Designing a minibinder against an archaeal NusA-like factor

An arginine in a loop of the target stood out at this site, meeting acidic side chains from both of the binder's interface helices as well as an aromatic ring. The target was the NusA-like transcription termination signal-binding factor from Archaea, possibly a single domain of it, and the binder was a 70-residue helical protein. All structures and outcomes here were computed, with no affinity measured.

Target sequence: MIRKLVFQDIQYINLFERVTRARPSDCFTYGIFLIFIVQEDQLSRAIGQHGVNAKKLSAVLNRRVKVISYNGNEVEFIHSIISPVRVKEVKVENGVVSIRAGPQSKALIIGKNSSRLKELKNILERYFKIDMIRVM

Starting binder: RRSSREYLRRRRRRRRRGRYYDYYDFEFEAFEELIEEFPPDDPNAVDRFERRLERAFQKADREFDRLLRQ

Backbone model:
């Protein structure tokens, strides 16, 4: 699915491409992170040796940059978005995302006033069919 | 005193999880140091934790850069 990009997203993507020589297909905020999506075969190039490109971007943008990919595996994608938060299990079945987590991770995934949960749902809706997220 | 051998052992285990986890080793370290102090019952703890985490990531980046220059 192709999302319409706003002007600021385009500027972030252009800068990312200039620094890394890889063009992301999407970028979005999740918590403290500004996340860029690149093709899986460009992931290492985008990050750079020892993460040098991601660090440069974080410094220039004054945002913690995270670079991930989506290859069609919904569970892997969810793990990459919520990283470094650890969970016990992620399942995606019939439009329902189920995340099993301990109390600390659960609180971080939900966020104040469910803000992180809403962010996560908004991101996932761009990539696959989703009706709800359960954190348990 | 925990040694650099324990750190390297944990780092090697993270490498087995995939390519993008190798890059984030220092971020995982910073996160794991802070999560032990997180009080999940405090409704304001998430915002404070995230601010602390962002500062810890910046510190970890500086330490990593210092080690690379040695």
């Amino acid at each position: 699915m192709i999302r319409k990009l706003v002007f600021q997203d385009i500027q972030y993507i252009n800068l990312f491409e200039r620094v890394t020589r890889a063009r992301p297909s999407d970028c979005f905020t999740y918590g403290i992170f500004l996340i860029f999506i690149v093709q899986e075969d460009q992931l290492s190039r985008a990050i750079g040796q020892h993460g040098v490109n991601a660090k440069k971007l974080s410094a220039v943008l004054n945002r913690r940059v995270k670079v991930i990919s989506y290859n069609g595996n919904e569970v892997e994608f969810i793990h990459s978005i919520i990283s470094p938060v650890r969970v016990k299990e992620v399942k995606v079945e019939n439009g329902v995302v189920s995340i099993r987590a301990g109390p600390q991770s659960k609180a971080l995934i939900i966020g104040k006033n469910s803000s992180r949960l809403k962010e996560l749902k908004n991101i996932l809706e761009r990539y696959f069919k989703i009706d709800m997220i359960r954190v348990m | 005193r925990r040694s650099s051998r324990e750190y390297l052992r944990r780092r090697r285990r993270r490498r087995r999880r995939g390519r993008y986890y190798d890059y984030y080793d220092f971020e995982f370290e910073a996160f794991e140091e802070l999560i032990e102090e997180f009080p999940p019952d405090d409704p304001n703890a998430v915002d404070r934790f995230e601010r602390r985490l962002e500062r810890a990531f910046q510190k970890a980046d500086r330490e990593f850069d210092r080690l690379l220059r040695q």

That arginine, R64, formed salt bridges with binder E27 in helix 2 and D61 in helix 3, and lay against binder F57. Elsewhere, the target's P84, V85 and L108 offered a nonpolar patch. Each trial mutated the current lead, the best binder up to that point.

Trial 1 made F31Q in helix 2 and gave a far poorer predicted binder than the starting design. The phenylalanine had covered target P84, V85 and L108, and with glutamine the binder could not be placed reliably. A polar amide was probably a poor substitute for a ring on this greasy surface.

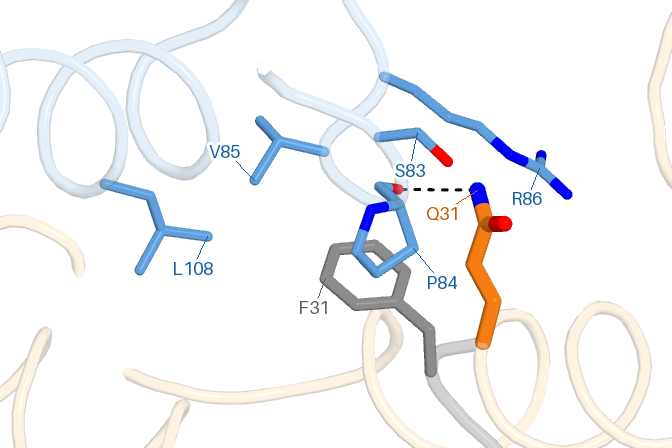
F31Q near target P84, V85 and L108, with the old side chain in gray, the new one in orange and target residues in blue. In every panel, a dashed line is a polar contact in that particular model; the text follows the consensus of the predictions, so the two can differ.

Trial 2, F28L in helix 2, scored about level with the current lead and was not kept. The ring had rested on target P84, whereas leucine only grazed target P84 and R86, and the binder shifted. This ring apparently mattered less than the one a turn away.

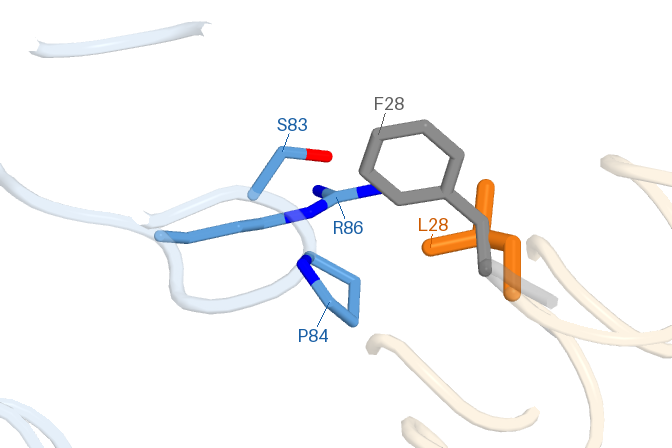
F28L beside target S83, P84 and R86.

In trial 3, F49I in helix 3 was predicted to bind far worse. F49 had leaned on target L108, and the variant had no dependable binding arrangement. Isoleucine is also hydrophobic, so the ring's size or shape probably counted, either at the interface or within the binder's fold.

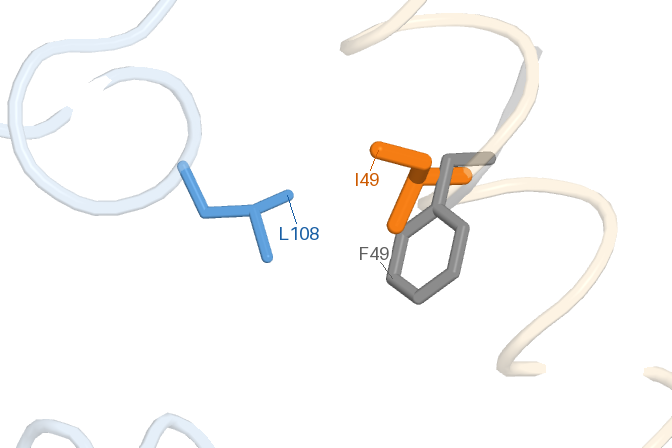
F49I next to target L108.

Trial 4 combined E32W, F38H and V46R and scored far below the current lead. E32 in helix 2 had paired with target R86, loop residue F38 had covered target Q104, A107 and L108, and V46 in helix 3 had also touched that leucine. No convincing complex emerged. A lost salt bridge or added polarity at the nonpolar patch could have been responsible, but the mutations were not separated.

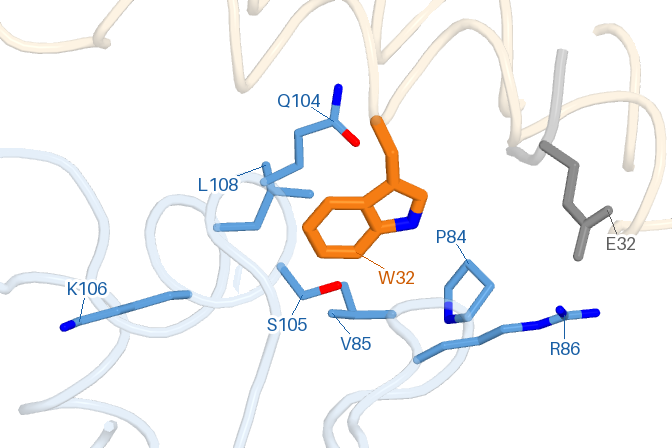
E32W near target P84, R86 and Q104, with the variant laid onto the earlier design's pose.

Trial 5, with Y20E, F49L and E50D, produced a much poorer predicted binder. Loop residue Y20 had lacked a steady partner, F49 had met target L108, and E50 in helix 3 had lain on target I32 while pairing with target R116. The variant's placement was uncertain. Losing the F49 ring echoed trial 3, though the shorter reach of aspartate or the new loop charge may also have hurt.

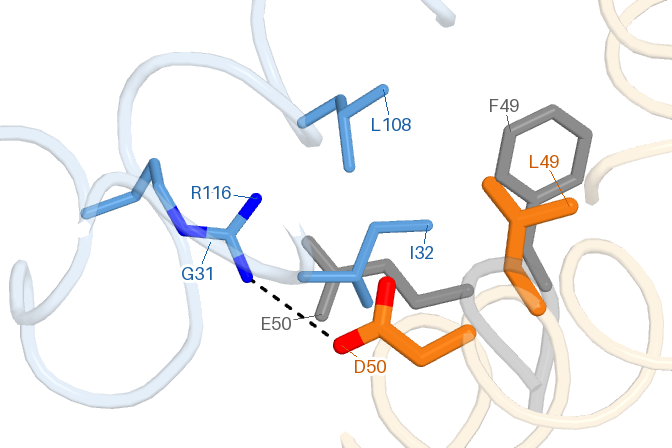
E50D and F49L with target I32, L108 and R116.

Trial 6 introduced D47I in helix 3, and predicted binding was essentially unchanged, so the current lead stayed. A salt bridge to target K112 gave way to a glancing contact, suggesting that this ion pair contributed little.

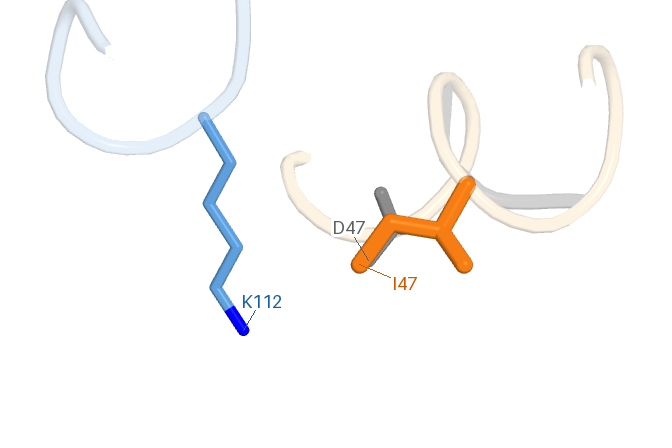
D47I beside target K112.

Trial 7, E27R in helix 2, gave a far better predicted binder, which became the current lead. Glutamate had formed a salt bridge with target R64. Arginine instead lay against R64, despite their like charges, and hydrogen-bonded to target S58 and the backbone of target V65. Binder E54 gained a salt bridge to R64, and binder Y24 settled on target A54. The long arginine probably helped by reaching new hydrogen-bond acceptors while nearby acids offset the repulsion.

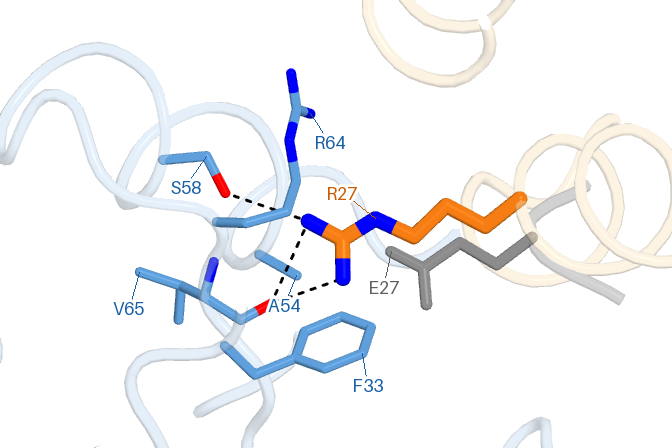
E27R among target S58, R64 and V65.

Trial 8 placed R15V in helix 1 and scored below the new lead. Neither side chain touched the target consistently. Binder D41 gained contacts with target P103, and binder D47 paired with target R116, so the contacts did not explain the decline.

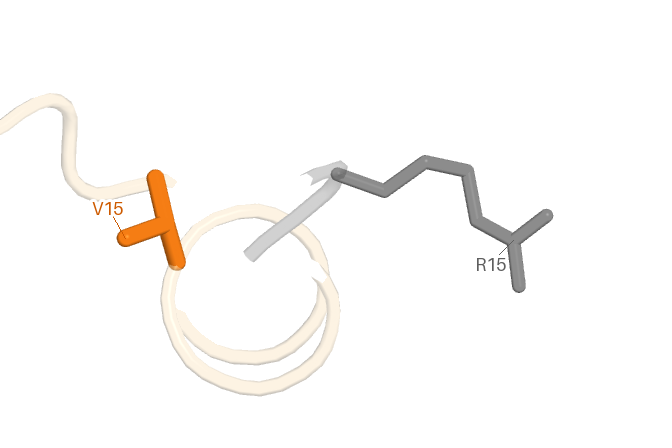
R15V, with the old binder laid onto the new pose and no target residue close enough to draw.

With Y23W in helix 2, the design in trial 9 was predicted to bind much worse. In the current lead, Y23 lay across target G51, A54 and K55, hydrogen-bonded to target R64 and shared a backbone hydrogen bond with target H50. Tryptophan spread onto target I47 and H50 but made neither bond, and binder R27 lost its bond to target S58. Broader packing apparently could not replace these polar contacts.

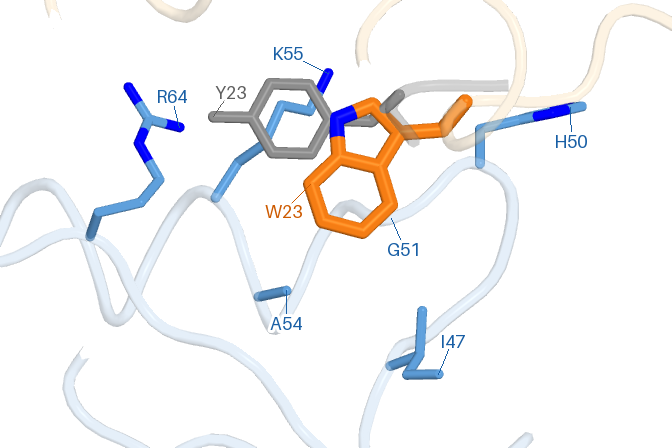
Y23W with target H50, G51, A54, K55 and R64.

Trial 10 made Y23F and also scored far below the current lead. Phenylalanine touched target I47, G51 and A54 without tyrosine's hydrogen bonds. The binder moved, its R27 let go of target S58 and V65, and its Y24 left target A54. Since only a hydroxyl had been removed, that group probably helped hold the surrounding network in register.

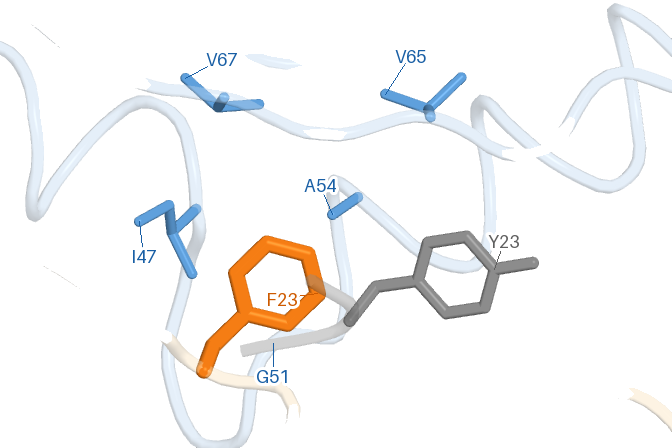
Y23F near target I47, G51 and A54, with the old binder laid onto the new pose.

A much poorer predicted binder came from D61W in helix 3, in trial 11. The aspartate had touched target K55 and paired with target R64, and no trustworthy complex was modelled without it. A bulky neutral ring was probably ill suited to these basic neighbours.

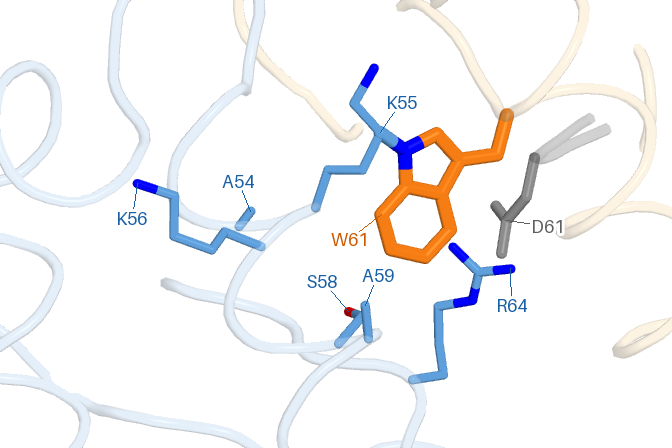
D61W near target K55, S58 and R64.

Trial 12 combined R14V, F28Q and I35L and scored above the current lead, so all three were carried forward. Position 14 in helix 1 had no steady target contact before or after. In helix 2, F28 had by then rested on target R86; glutamine kept that contact, touched target P84 and hydrogen-bonded to its backbone. L35 sat against target Q104, which isoleucine had only brushed, and binder Y24 regained a hydrogen bond to the backbone of target V67. The glutamine's bond was a plausible contributor, but no mutation was tested alone.

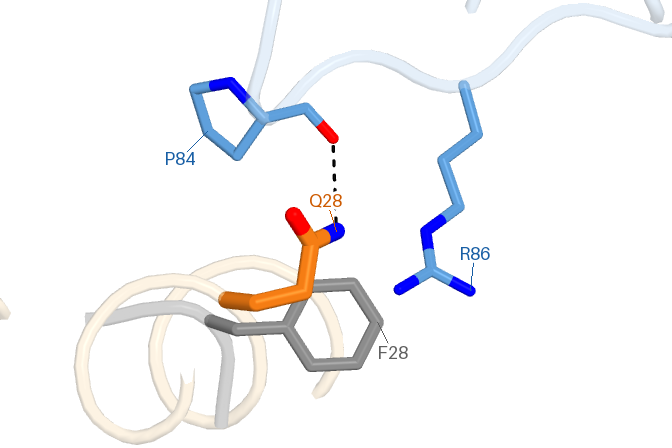
F28Q beside target P84 and R86.

Trial 13, N44G near the start of helix 3, was predicted to bind worse than this new lead. Both residues merely skimmed target K112. Binder P39 and P40 lost their packing against the target, although other contacts appeared, including backbone hydrogen bonds from the binder to target Q104. Glycine's flexibility may have unsettled the adjoining loop.

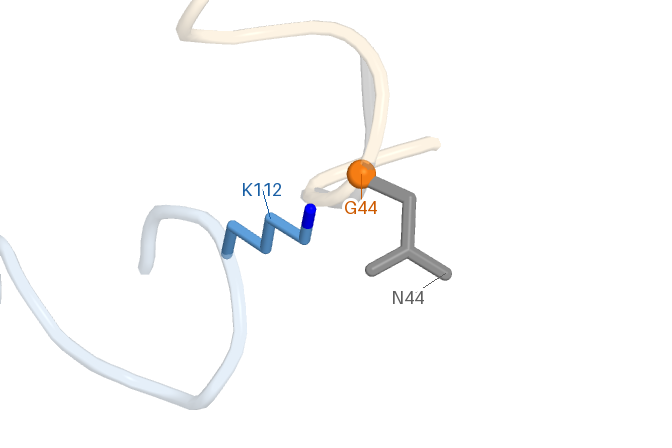
N44G next to target K112.

In trial 14, the loop mutation Y20A scored roughly the same as the current lead and was not adopted. Neither residue held a steady target contact. Binder R27 lost its bond to target S58 and its packing on target R64, a caution against crediting those contacts alone for trial 7.

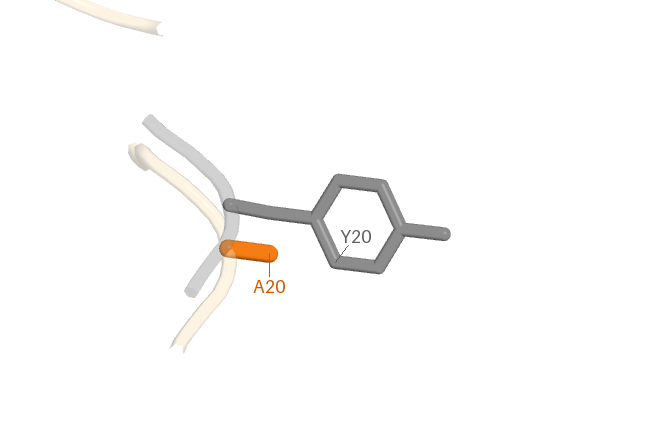
Y20A, with no target residue near enough to draw.

Trial 15 joined Y23W, Y24F and N44G, and was predicted to bind far worse. W23 again lacked tyrosine's hydrogen bonds. F24 in helix 2 kept target I47 but lost target A54 and the bond to target V67, while G44 still grazed target K112. Binder D22 left target H50, and binder R27 lost its bond to target S58. Because Y23W and N44G had each hurt alone, the cost of Y24F remained unknown.

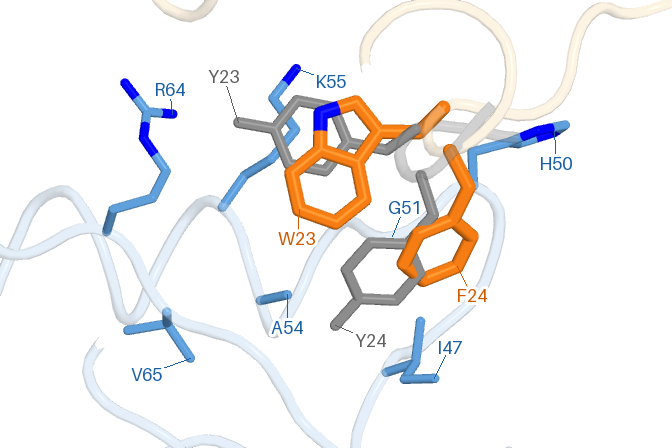
Y23W and Y24F among target I47, A54, K55 and R64.

Trial 16 brought together F31L, E50A and E54N and scored far below the current lead. F31 had covered the nonpolar patch, while E50 and E54 in helix 3 had paired with target R116 and R64, respectively. The variant found no well-defined position on the target. Reduced packing, lost salt bridges or both could have been the cause.

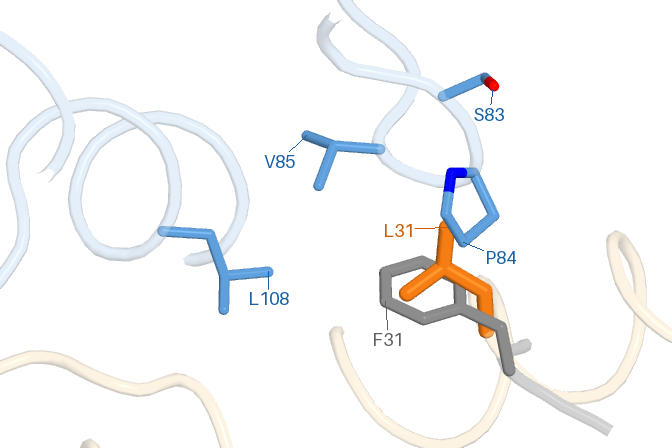
F31L near target P84, V85 and L108, with the variant laid onto the earlier design's pose.

The best design overall came from trial 12. It carried R14V, E27R, F28Q and I35L and was a far better predicted binder than the start.

Final binder: RRSSREYLRRRRRVRRRGRYYDYYDFRQEAFEELLEEFPPDDPNAVDRFERRLERAFQKADREFDRLLRQ

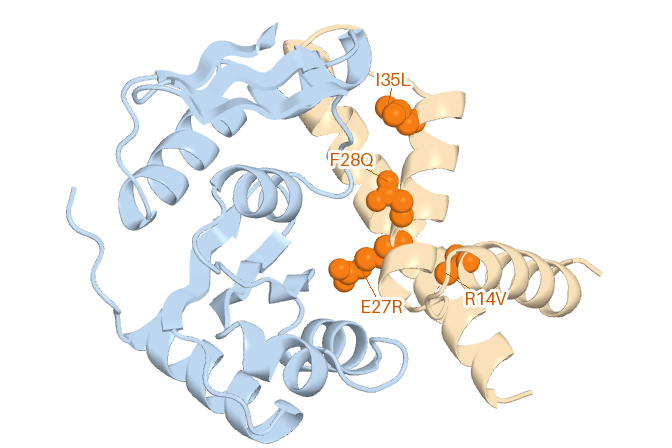
The whole final complex, with the target in pale blue, the binder in pale orange and side chains that differ from the start as orange spheres.

Around target R64, the predictions favored a polar network: tyrosine at binder position 23 and arginine at 27, accompanied by Y24 and the acids E54 and D61. At the patch formed by target P84, V85 and L108, they favored phenylalanines at binder positions 31 and 49. Binder Q28 and L35 were supported only as part of a combination, as were the acids E32 and E50 facing target R86 and R116. Binder positions 20 and 47 tolerated the single substitutions tried.

The predictions argued against smaller or polar replacements for binder F31 and smaller ones for F49, other aromatic rings in place of Y23, a bulky neutral residue at 61 and glycine at 44. They also disfavored valine at binder position 15, even without a steady target contact. Charge pairing alone was a poor guide, since the largest predicted gain put an arginine beside an arginine, with hydrogen-bond partners and acids close by.